Substitutions in a minibinder against a bacterial Panacea domain protein

The binder covers a mostly helical surface of a bacterial antitoxin SocA-like Panacea domain-containing protein, where hydrophobic side chains lie among polar and charged ones. It is a 63-residue minibinder that meets this surface with its second and third helices and the loop between them. All structures here are computed, and each effect on binding is a judgment drawn from a modelled interface, not a measurement.

Target sequence: MDKLQQITAYFCTKYPIQSELSKARLTKMVYLADWFSSLVQGKQLTDIKWVFNHYGPYVDDVFEAITRSRQNFHIKNELNIYGSEKHTIHFIGNEHDISLTTDEITILNTVINKTKSLYFNDFIDYVYSTYPIRSRTRYSILDLPKLAEEYKDSN

Starting binder sequence: EKEFSPKAEKAMNKILATGSYEFSEKDGFDEEDTLFVSLTLIIVKNFPGGTAEQVLKLPRAML

Predicted structure:
Amino acid sequence: MDKLQQITAYFCTKYPIQSELSKARLTKMVYLADWFSSLVQGKQLTDIKWVFNHYGPYVDDVFEAITRSRQNFHIKNELNIYGSEKHTIHFIGNEHDISLTTDEITILNTVINKTKSLYFNDFIDYVYSTYPIRSRTRYSILDLPKLAEEYKDSN
Amino acid sequence: EKEFSPKAEKAMNKILATGSYEFSEKDGFDEEDTLFVSLTLIIVKNFPGGTAEQVLKLPRAML
């Protein structure tokens, strides 16, 4: 697995509420991982070029990583309590193929710790409250390491 | 802002003084204490020379 696949797999195996792990939630959790890494290391964990679009911080990279590795990921079609479809992402690969550093694991666990108590609306509100989103206009490319420097200088 | 446990605070002071910390099962950290200490180690490694206030601000905000 590449780095993005390993990060995504780590979230799928360690996030405590599997039924919350939609494509959208996983994408925003990876955004938070790259933001937190930029804050504490000055660099992203991934090579993703984040964009603030109509749906907030968004890229196709996370979903593309999932779909190109069918042996590691399964997309489950479930129904919510109102009978509407939701798609959840499951890791079905070997956990031994996850080879992340201690520092990377710390950053990912911090994302899990922050987000596990945030249901859908509170989760979205948290993501939109982060400096890169609140400080930039829609349809901007987000240079997270640079934005982390700005955030730390202004606080 | 979240207050650190007394155990985590002692570890944080050691990191600020020496730049390192050796984890032990005897530490008795819960998950959040472990994250506080581990994040502080990452910050000090990547951004040396910060004050205690500057270094601890990020873990408090992130957790």

Each round alters the reference, meaning the best design so far. Substituted residues always belong to the binder, and the partners they contact belong to the target.

Round 1 changes glutamate 32 to aspartate, isoleucine 42 to leucine and phenylalanine 47 to leucine. In helix 2, Glu32 hydrogen-bonds to Asn113 and Ile42 rests against Val40, Gln41, Asp103 and Thr106, while Phe47 in the following loop covers Val40 and Gln41. Following these substitutions, the binder is expected to bind less tightly. Asp32 hardly reaches Asn113, Leu42 trades Thr106 for Ile107, and Leu47 only grazes the target. Shorter reach at 32 and 47 may be responsible, although the three effects cannot be separated.

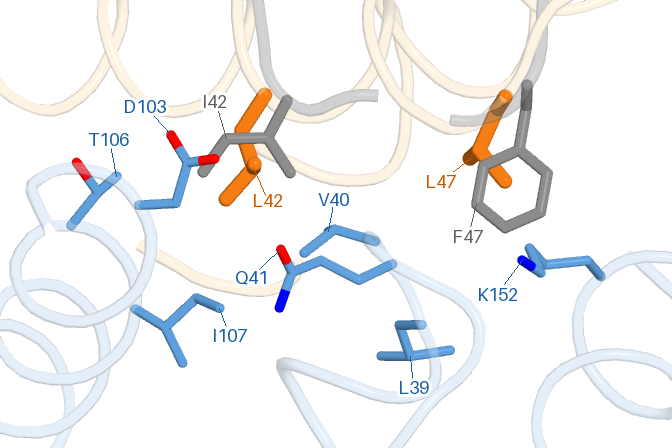
Isoleucine 42 to leucine and phenylalanine 47 to leucine near target Val40, Gln41, Asp103 and Thr106, with old side chains gray, new ones orange and target residues blue. Here and below, any dashes link polar atoms that lie close in one sampled model; a bond that most other predictions lack is treated as absent in the text.

Round 2 changes alanine 8 to leucine in helix 1, where the alanine makes no lasting contact with the target. Compared with the reference, this substitution is predicted to enhance affinity. Leu8 also stays clear of the target, so the contacts offer no explanation; the larger hydrophobic side chain may steady the binder's own fold. This variant becomes the reference.

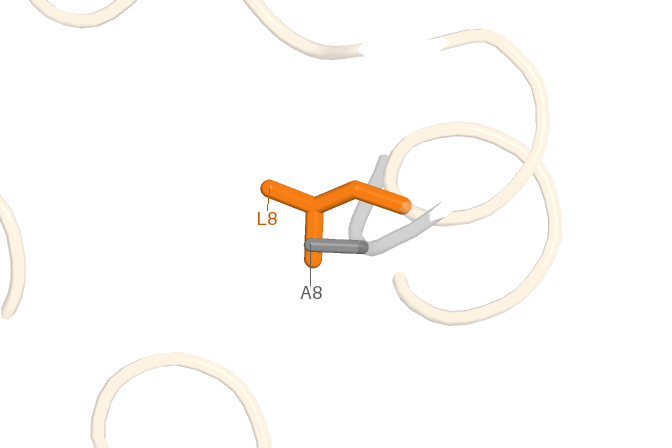
Alanine 8 to leucine, with no target residue near enough to draw.

Round 3 changes glutamate 31 to glutamine, phenylalanine 47 to tyrosine and methionine 62 to glutamine. Glu31 in helix 2 forms a salt bridge with Lys116, Phe47 covers Val40 and Gln41, and Met62 in helix 3 lies against Phe36, Val40 and Thr110. As a result of the substitutions, predicted affinity is lost, and they are discarded. Gln31 leaves the target, Tyr47 gives up Gln41 and hydrogen-bonds to Lys152, and Gln62 keeps only Phe36 while bonding to Tyr126. The new hydrogen bonds apparently do not make up for the missing charge pair and hydrophobic contacts.

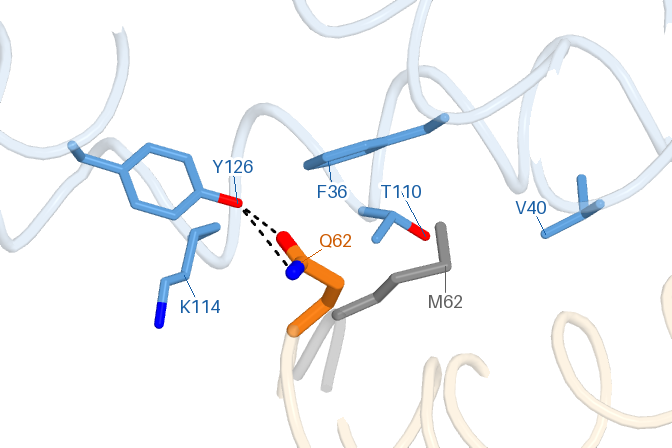
Methionine 62 to glutamine beside target Phe36, Val40, Thr110 and Tyr126.

Round 4 changes asparagine 46 to serine, phenylalanine 47 to histidine and alanine 61 to glycine. Asn46 ends helix 2 against Gln41, Phe47 covers Val40 and Gln41, and Ala61 in helix 3 brushes Lys114. In comparison to the reference, the variant shows a loss of predicted affinity and is set aside. Ser46 and Gly61 keep their predecessors' contacts, but His47 exchanges its packing for a hydrogen bond to Lys152. Uncovering Val40 is a plausible cause, though glycine could also loosen helix 3.

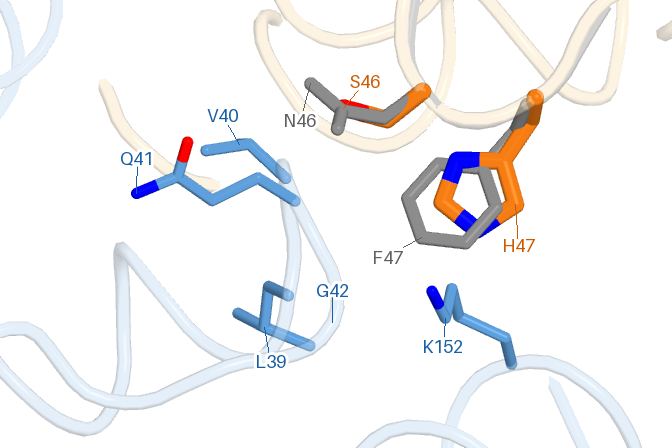
Asparagine 46 to serine and phenylalanine 47 to histidine near target Val40, Gln41 and Lys152.

Round 5 changes glycine 50 to aspartate, in a loop position away from the target. In this variant, the modelled association is about as strong as in the reference, which stays. Asp50 finds no partner, and its charge presumably faces solvent.

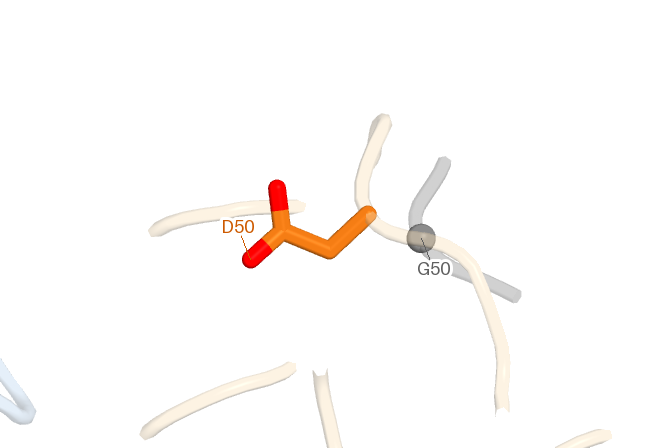
Glycine 50 to aspartate, with no target residue in drawing range.

Round 6 changes serine 38 to asparagine in helix 2, where the serine touches Thr106. The substitution is likely a wash for predicted binding and is not kept. Asn38 touches the same threonine, suggesting that either small polar side chain fits. Elsewhere, binder Leu35 gains Thr106 and binder Leu58 loses Lys152.

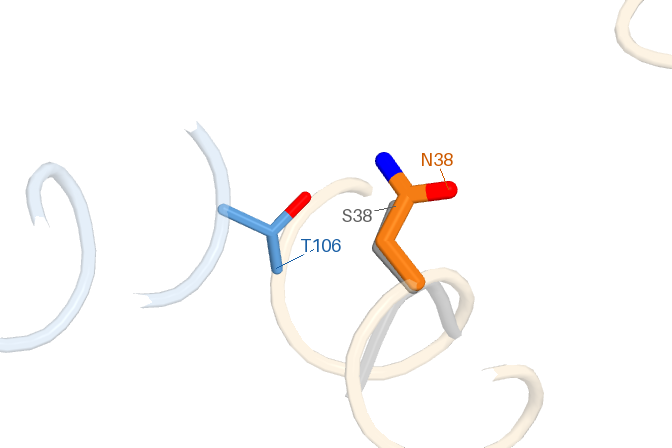
Serine 38 to asparagine next to target Thr106.

Round 7 changes leucine 16 to methionine, at a helix 1 position outside the interface. Following this substitution, the binder is expected to bind about as tightly as the reference, which is retained. Met16 likewise misses the target and preserves the hydrophobic character of the site.

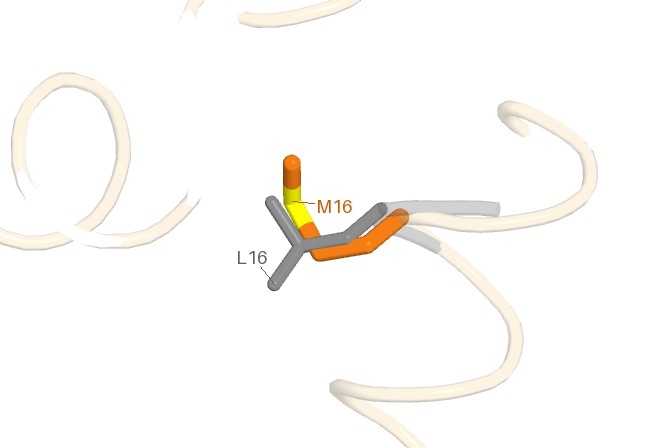
Leucine 16 to methionine, with no target residue close by.

Round 8 changes aspartate 30 to asparagine in the loop before helix 2, where the aspartate has no regular target partner. The substitution is predicted to preserve affinity, and the reference stands. Asn30 has no partner either, so the charge here seems dispensable.

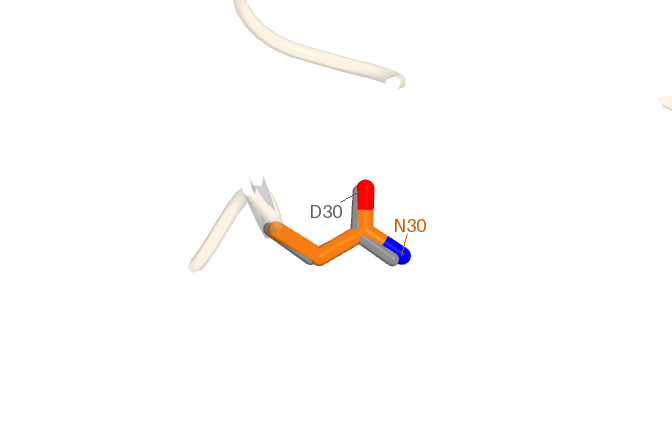
Aspartate 30 to asparagine, too far from the target for any of its residues to appear.

Round 9 changes isoleucine 42 to threonine, at the position that touches Val40, Gln41, Asp103 and Thr106. As a result, much of the predicted affinity is lost, and the variant is rejected. It cannot be placed reliably on the target, so its contacts are unknown. Threonine probably brings a hydroxyl into an enclosed site where shedding water is costly.

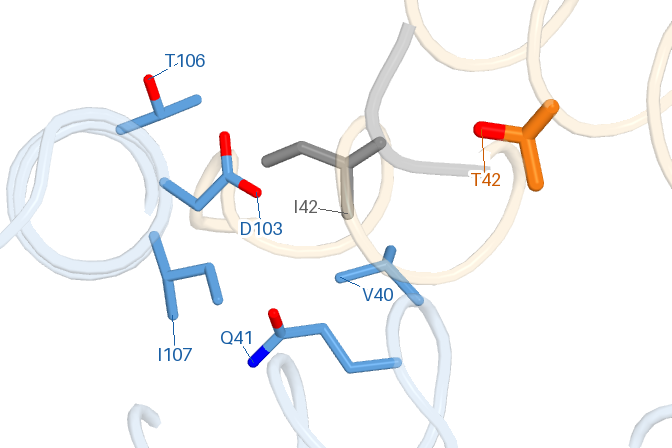
Isoleucine 42 to threonine, overlaid on the reference pose beside target Val40, Gln41, Asp103 and Thr106.

Round 10 changes isoleucine 42 to valine, phenylalanine 47 to proline and leucine 58 to isoleucine. Ile42 and Phe47 share Val40 and Gln41, while Leu58 in helix 3 meets target Leu39 and Lys152. In comparison to the reference, this binder shows a large loss of predicted affinity and is dropped. No dependable binding geometry emerges. Proline removes the aromatic ring and constrains the loop, and both other residues alter hydrophobic packing, but this round cannot single out a cause.

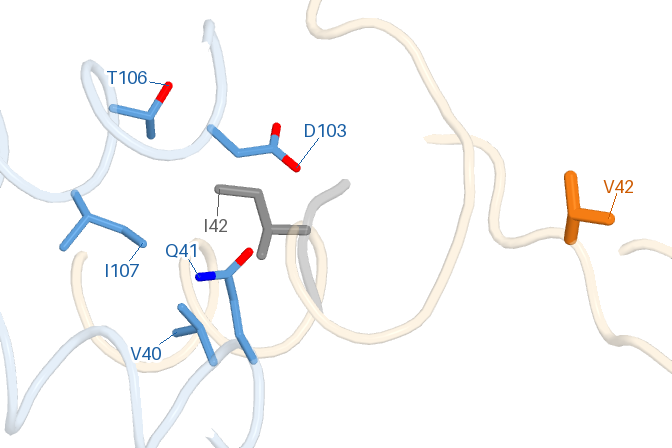
Isoleucine 42 to valine, superimposed on the reference pose near target Val40, Gln41, Asp103 and Thr106.

Round 11 changes glutamate 31 to histidine, leucine 39 to tryptophan and leucine 58 to tyrosine. Glu31 pairs with Lys116, binder Leu39 in helix 2 lies against Thr106 and Thr110, and Leu58 meets target Leu39 and Lys152. The modelled association is far weaker than in the reference, which stays. The variant's position on the target is uncertain. Two bulky rings may overfill spaces suited to leucine, and histidine cannot supply the negative charge.

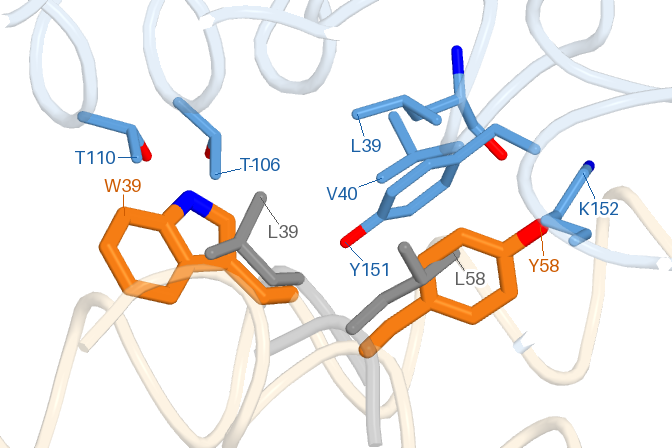
Leucine 39 to tryptophan and leucine 58 to tyrosine, overlaid on the reference pose among target Leu39, Thr106, Thr110 and Lys152.

Round 12 changes isoleucine 42 to valine alone, again at the site bounded by Val40, Gln41, Asp103 and Thr106. For predicted binding this is likely a wash, and isoleucine stays. Val42 keeps all those partners except Thr106, while binder Leu58 loses Lys152. Valine and threonine are similar in shape, so polarity probably explains round 9. The loss in round 10 appears to require Pro47, Ile58 or a combined effect.

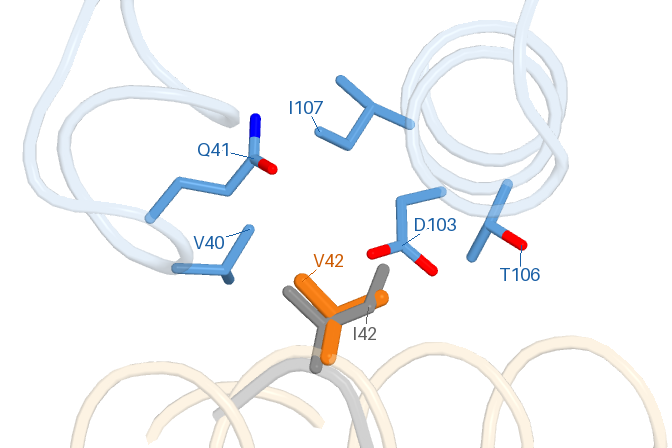
Isoleucine 42 to valine beside target Val40, Gln41, Asp103 and Thr106.

Round 13 changes glutamate 31 to aspartate, leucine 35 to isoleucine and lysine 45 to isoleucine, all in helix 2. Glu31 and Lys45 form salt bridges with Lys116 and Asp103 respectively, and Leu35 rests against Asn109 and Asn113. Following these substitutions, the binder is expected to bind far less tightly, and none is kept. No trustworthy complex results. Shortening one charged side chain and removing the other may release both ends of the helix, and isoleucine at 35 may fit poorly.

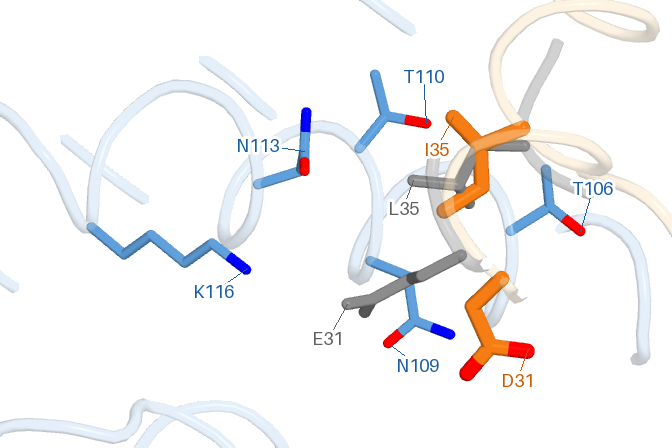
Glutamate 31 to aspartate and leucine 35 to isoleucine, superimposed on the reference pose near target Asn109, Asn113 and Lys116.

Round 14 changes alanine 61 to aspartate, where the alanine only skims Lys114. The substitution is predicted to leave affinity about level and is not adopted. Asp61 hydrogen-bonds to Tyr151, while binder Lys57 loses its bond to the Asn155 backbone. The two effects may cancel.

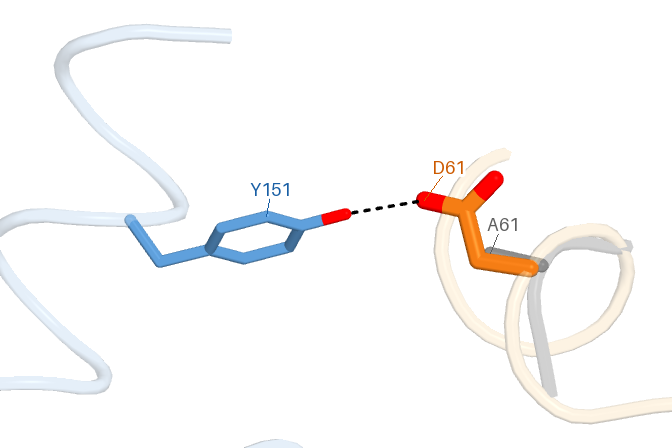
Alanine 61 to aspartate next to target Tyr151.

Round 15 changes isoleucine 43 to valine, methionine 62 to glycine and leucine 63 to valine. Ile43 in helix 2 touches Val40, Met62 lies against Phe36, Val40 and Thr110, and the terminal Leu63 grazes Thr110, Asn113 and Lys114. As a result, predicted affinity is lost, and the reference holds. The binder shifts on the target: Val43 keeps Val40, Gly62 merely brushes Tyr151, and Val63 meets Tyr126 and Thr130 and forms backbone hydrogen bonds with Tyr131, Arg134 and Tyr151. Binder Lys57 and Leu58 lose Asn155 and Lys152. Removing the methionine side chain plausibly unseats helix 3, although it is not tested alone.

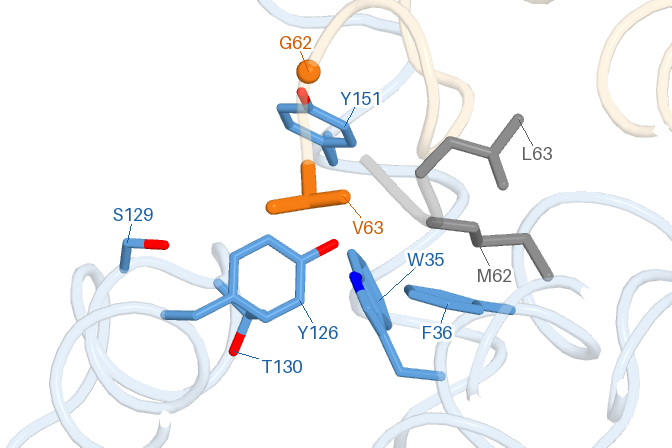
Methionine 62 to glycine and leucine 63 to valine near target Phe36, Tyr126, Thr130 and Tyr151, with the old binder overlaid on the new pose.

Round 16 changes lysine 57 to arginine in helix 3, where the lysine touches Asn155 and hydrogen-bonds to its backbone. In comparison to the reference, the variant shows essentially no change in predicted affinity, so lysine stays. Arg57 bonds to the backbone of Tyr151 and Lys152 and still touches Asn155. Either long, positive side chain seems able to find backbone carbonyls here.

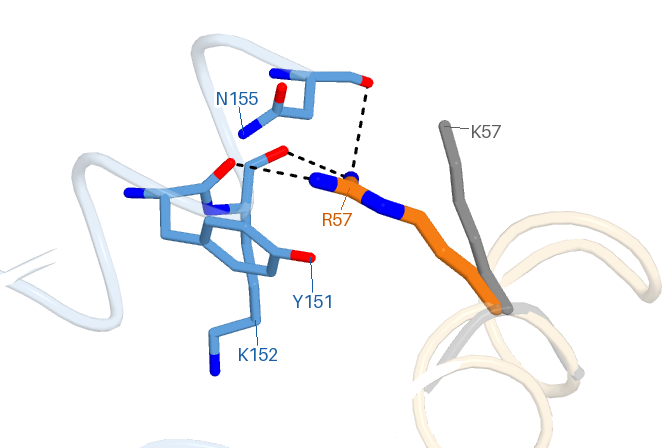
Lysine 57 to arginine near target Tyr151, Lys152 and Asn155.

Round 17 changes glutamate 9 to isoleucine, leucine 16 to methionine and serine 38 to asparagine. The first two lie in helix 1, away from the target, and Ser38 touches Thr106. The modelled association is stronger than in the reference, and all three are carried forward. Ile9 and Met16 remain outside the interface, and Asn38 keeps Thr106. Binder Glu32 gains a hydrogen bond to Asn113, Asn46 gains one to the Val40 backbone and Leu35 reaches Thr110, while Lys57 leaves Asn155. Met16 and Asn38 are each neutral alone, which points to Ile9 or the combination, perhaps acting through the binder's fold.

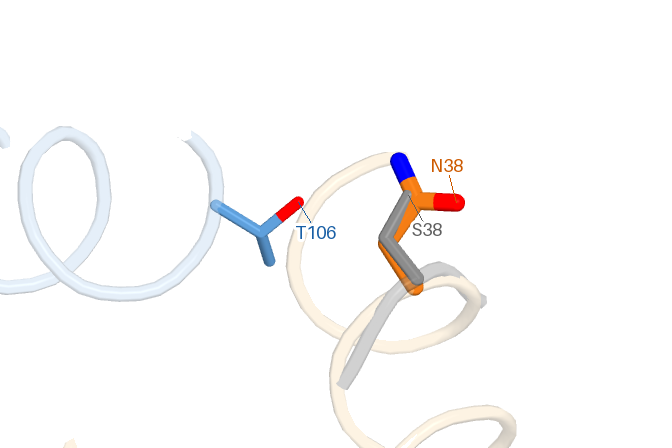
Serine 38 to asparagine beside target Thr106.

Round 18 changes threonine 34 to lysine, at a helix 2 position that does not engage the target. The substitution is likely a wash for predicted binding and is not kept. Lys34 finds no partner. The binder's Glu31 loses its salt bridge and Leu35 loses Thr110, evidently at little cost.

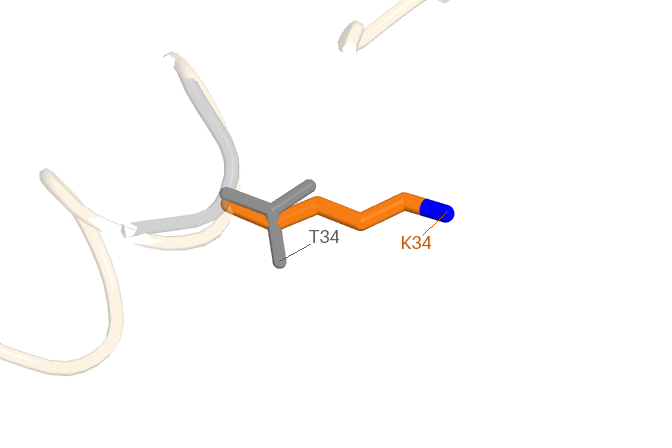
Threonine 34 to lysine, with no target residue near enough to show.

The best design is that of round 17, which carries Leu8, Ile9, Met16 and Asn38. Its interface is modelled with confidence, and its predicted binding is far better than that of the starting binder.

Final binder sequence: EKEFSPKLIKAMNKIMATGSYEFSEKDGFDEEDTLFVNLTLIIVKNFPGGTAEQVLKLPRAML

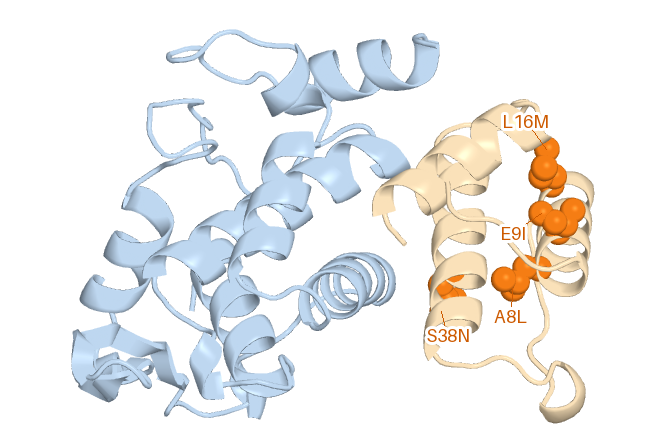
The final complex, with the target pale blue, the binder pale orange and side chains that differ from the start as orange spheres.

On this target, the predictions favor hydrophobic cover of Val40 and its surroundings by binder Ile42, Ile43, Phe47 and Met62, with leucines at binder positions 35, 39 and 58 extending it toward target Thr110 and Leu39. Position 42 has the clearest requirement: isoleucine or valine serves, and polar threonine does not. Around this core, the favored design pairs binder Glu31 with Lys116, Glu32 with Asn113 and Lys45 with Asp103, although the Glu31 bridge can lapse without a clear penalty. Binder position 38 accepts serine or asparagine, 57 lysine or arginine, and 61 alanine or aspartate.

The predictions disfavor replacing Phe47 or Met62, putting large rings at 39 and 58, and disturbing both salt bridges together, though these warnings all come from combined substitutions. Added hydrogen bonds do not rescue variants that give up hydrophobic contacts. Both predicted gains involve a new hydrophobic residue in helix 1, away from the target, so the binder's own fold appears to deserve attention alongside its interface.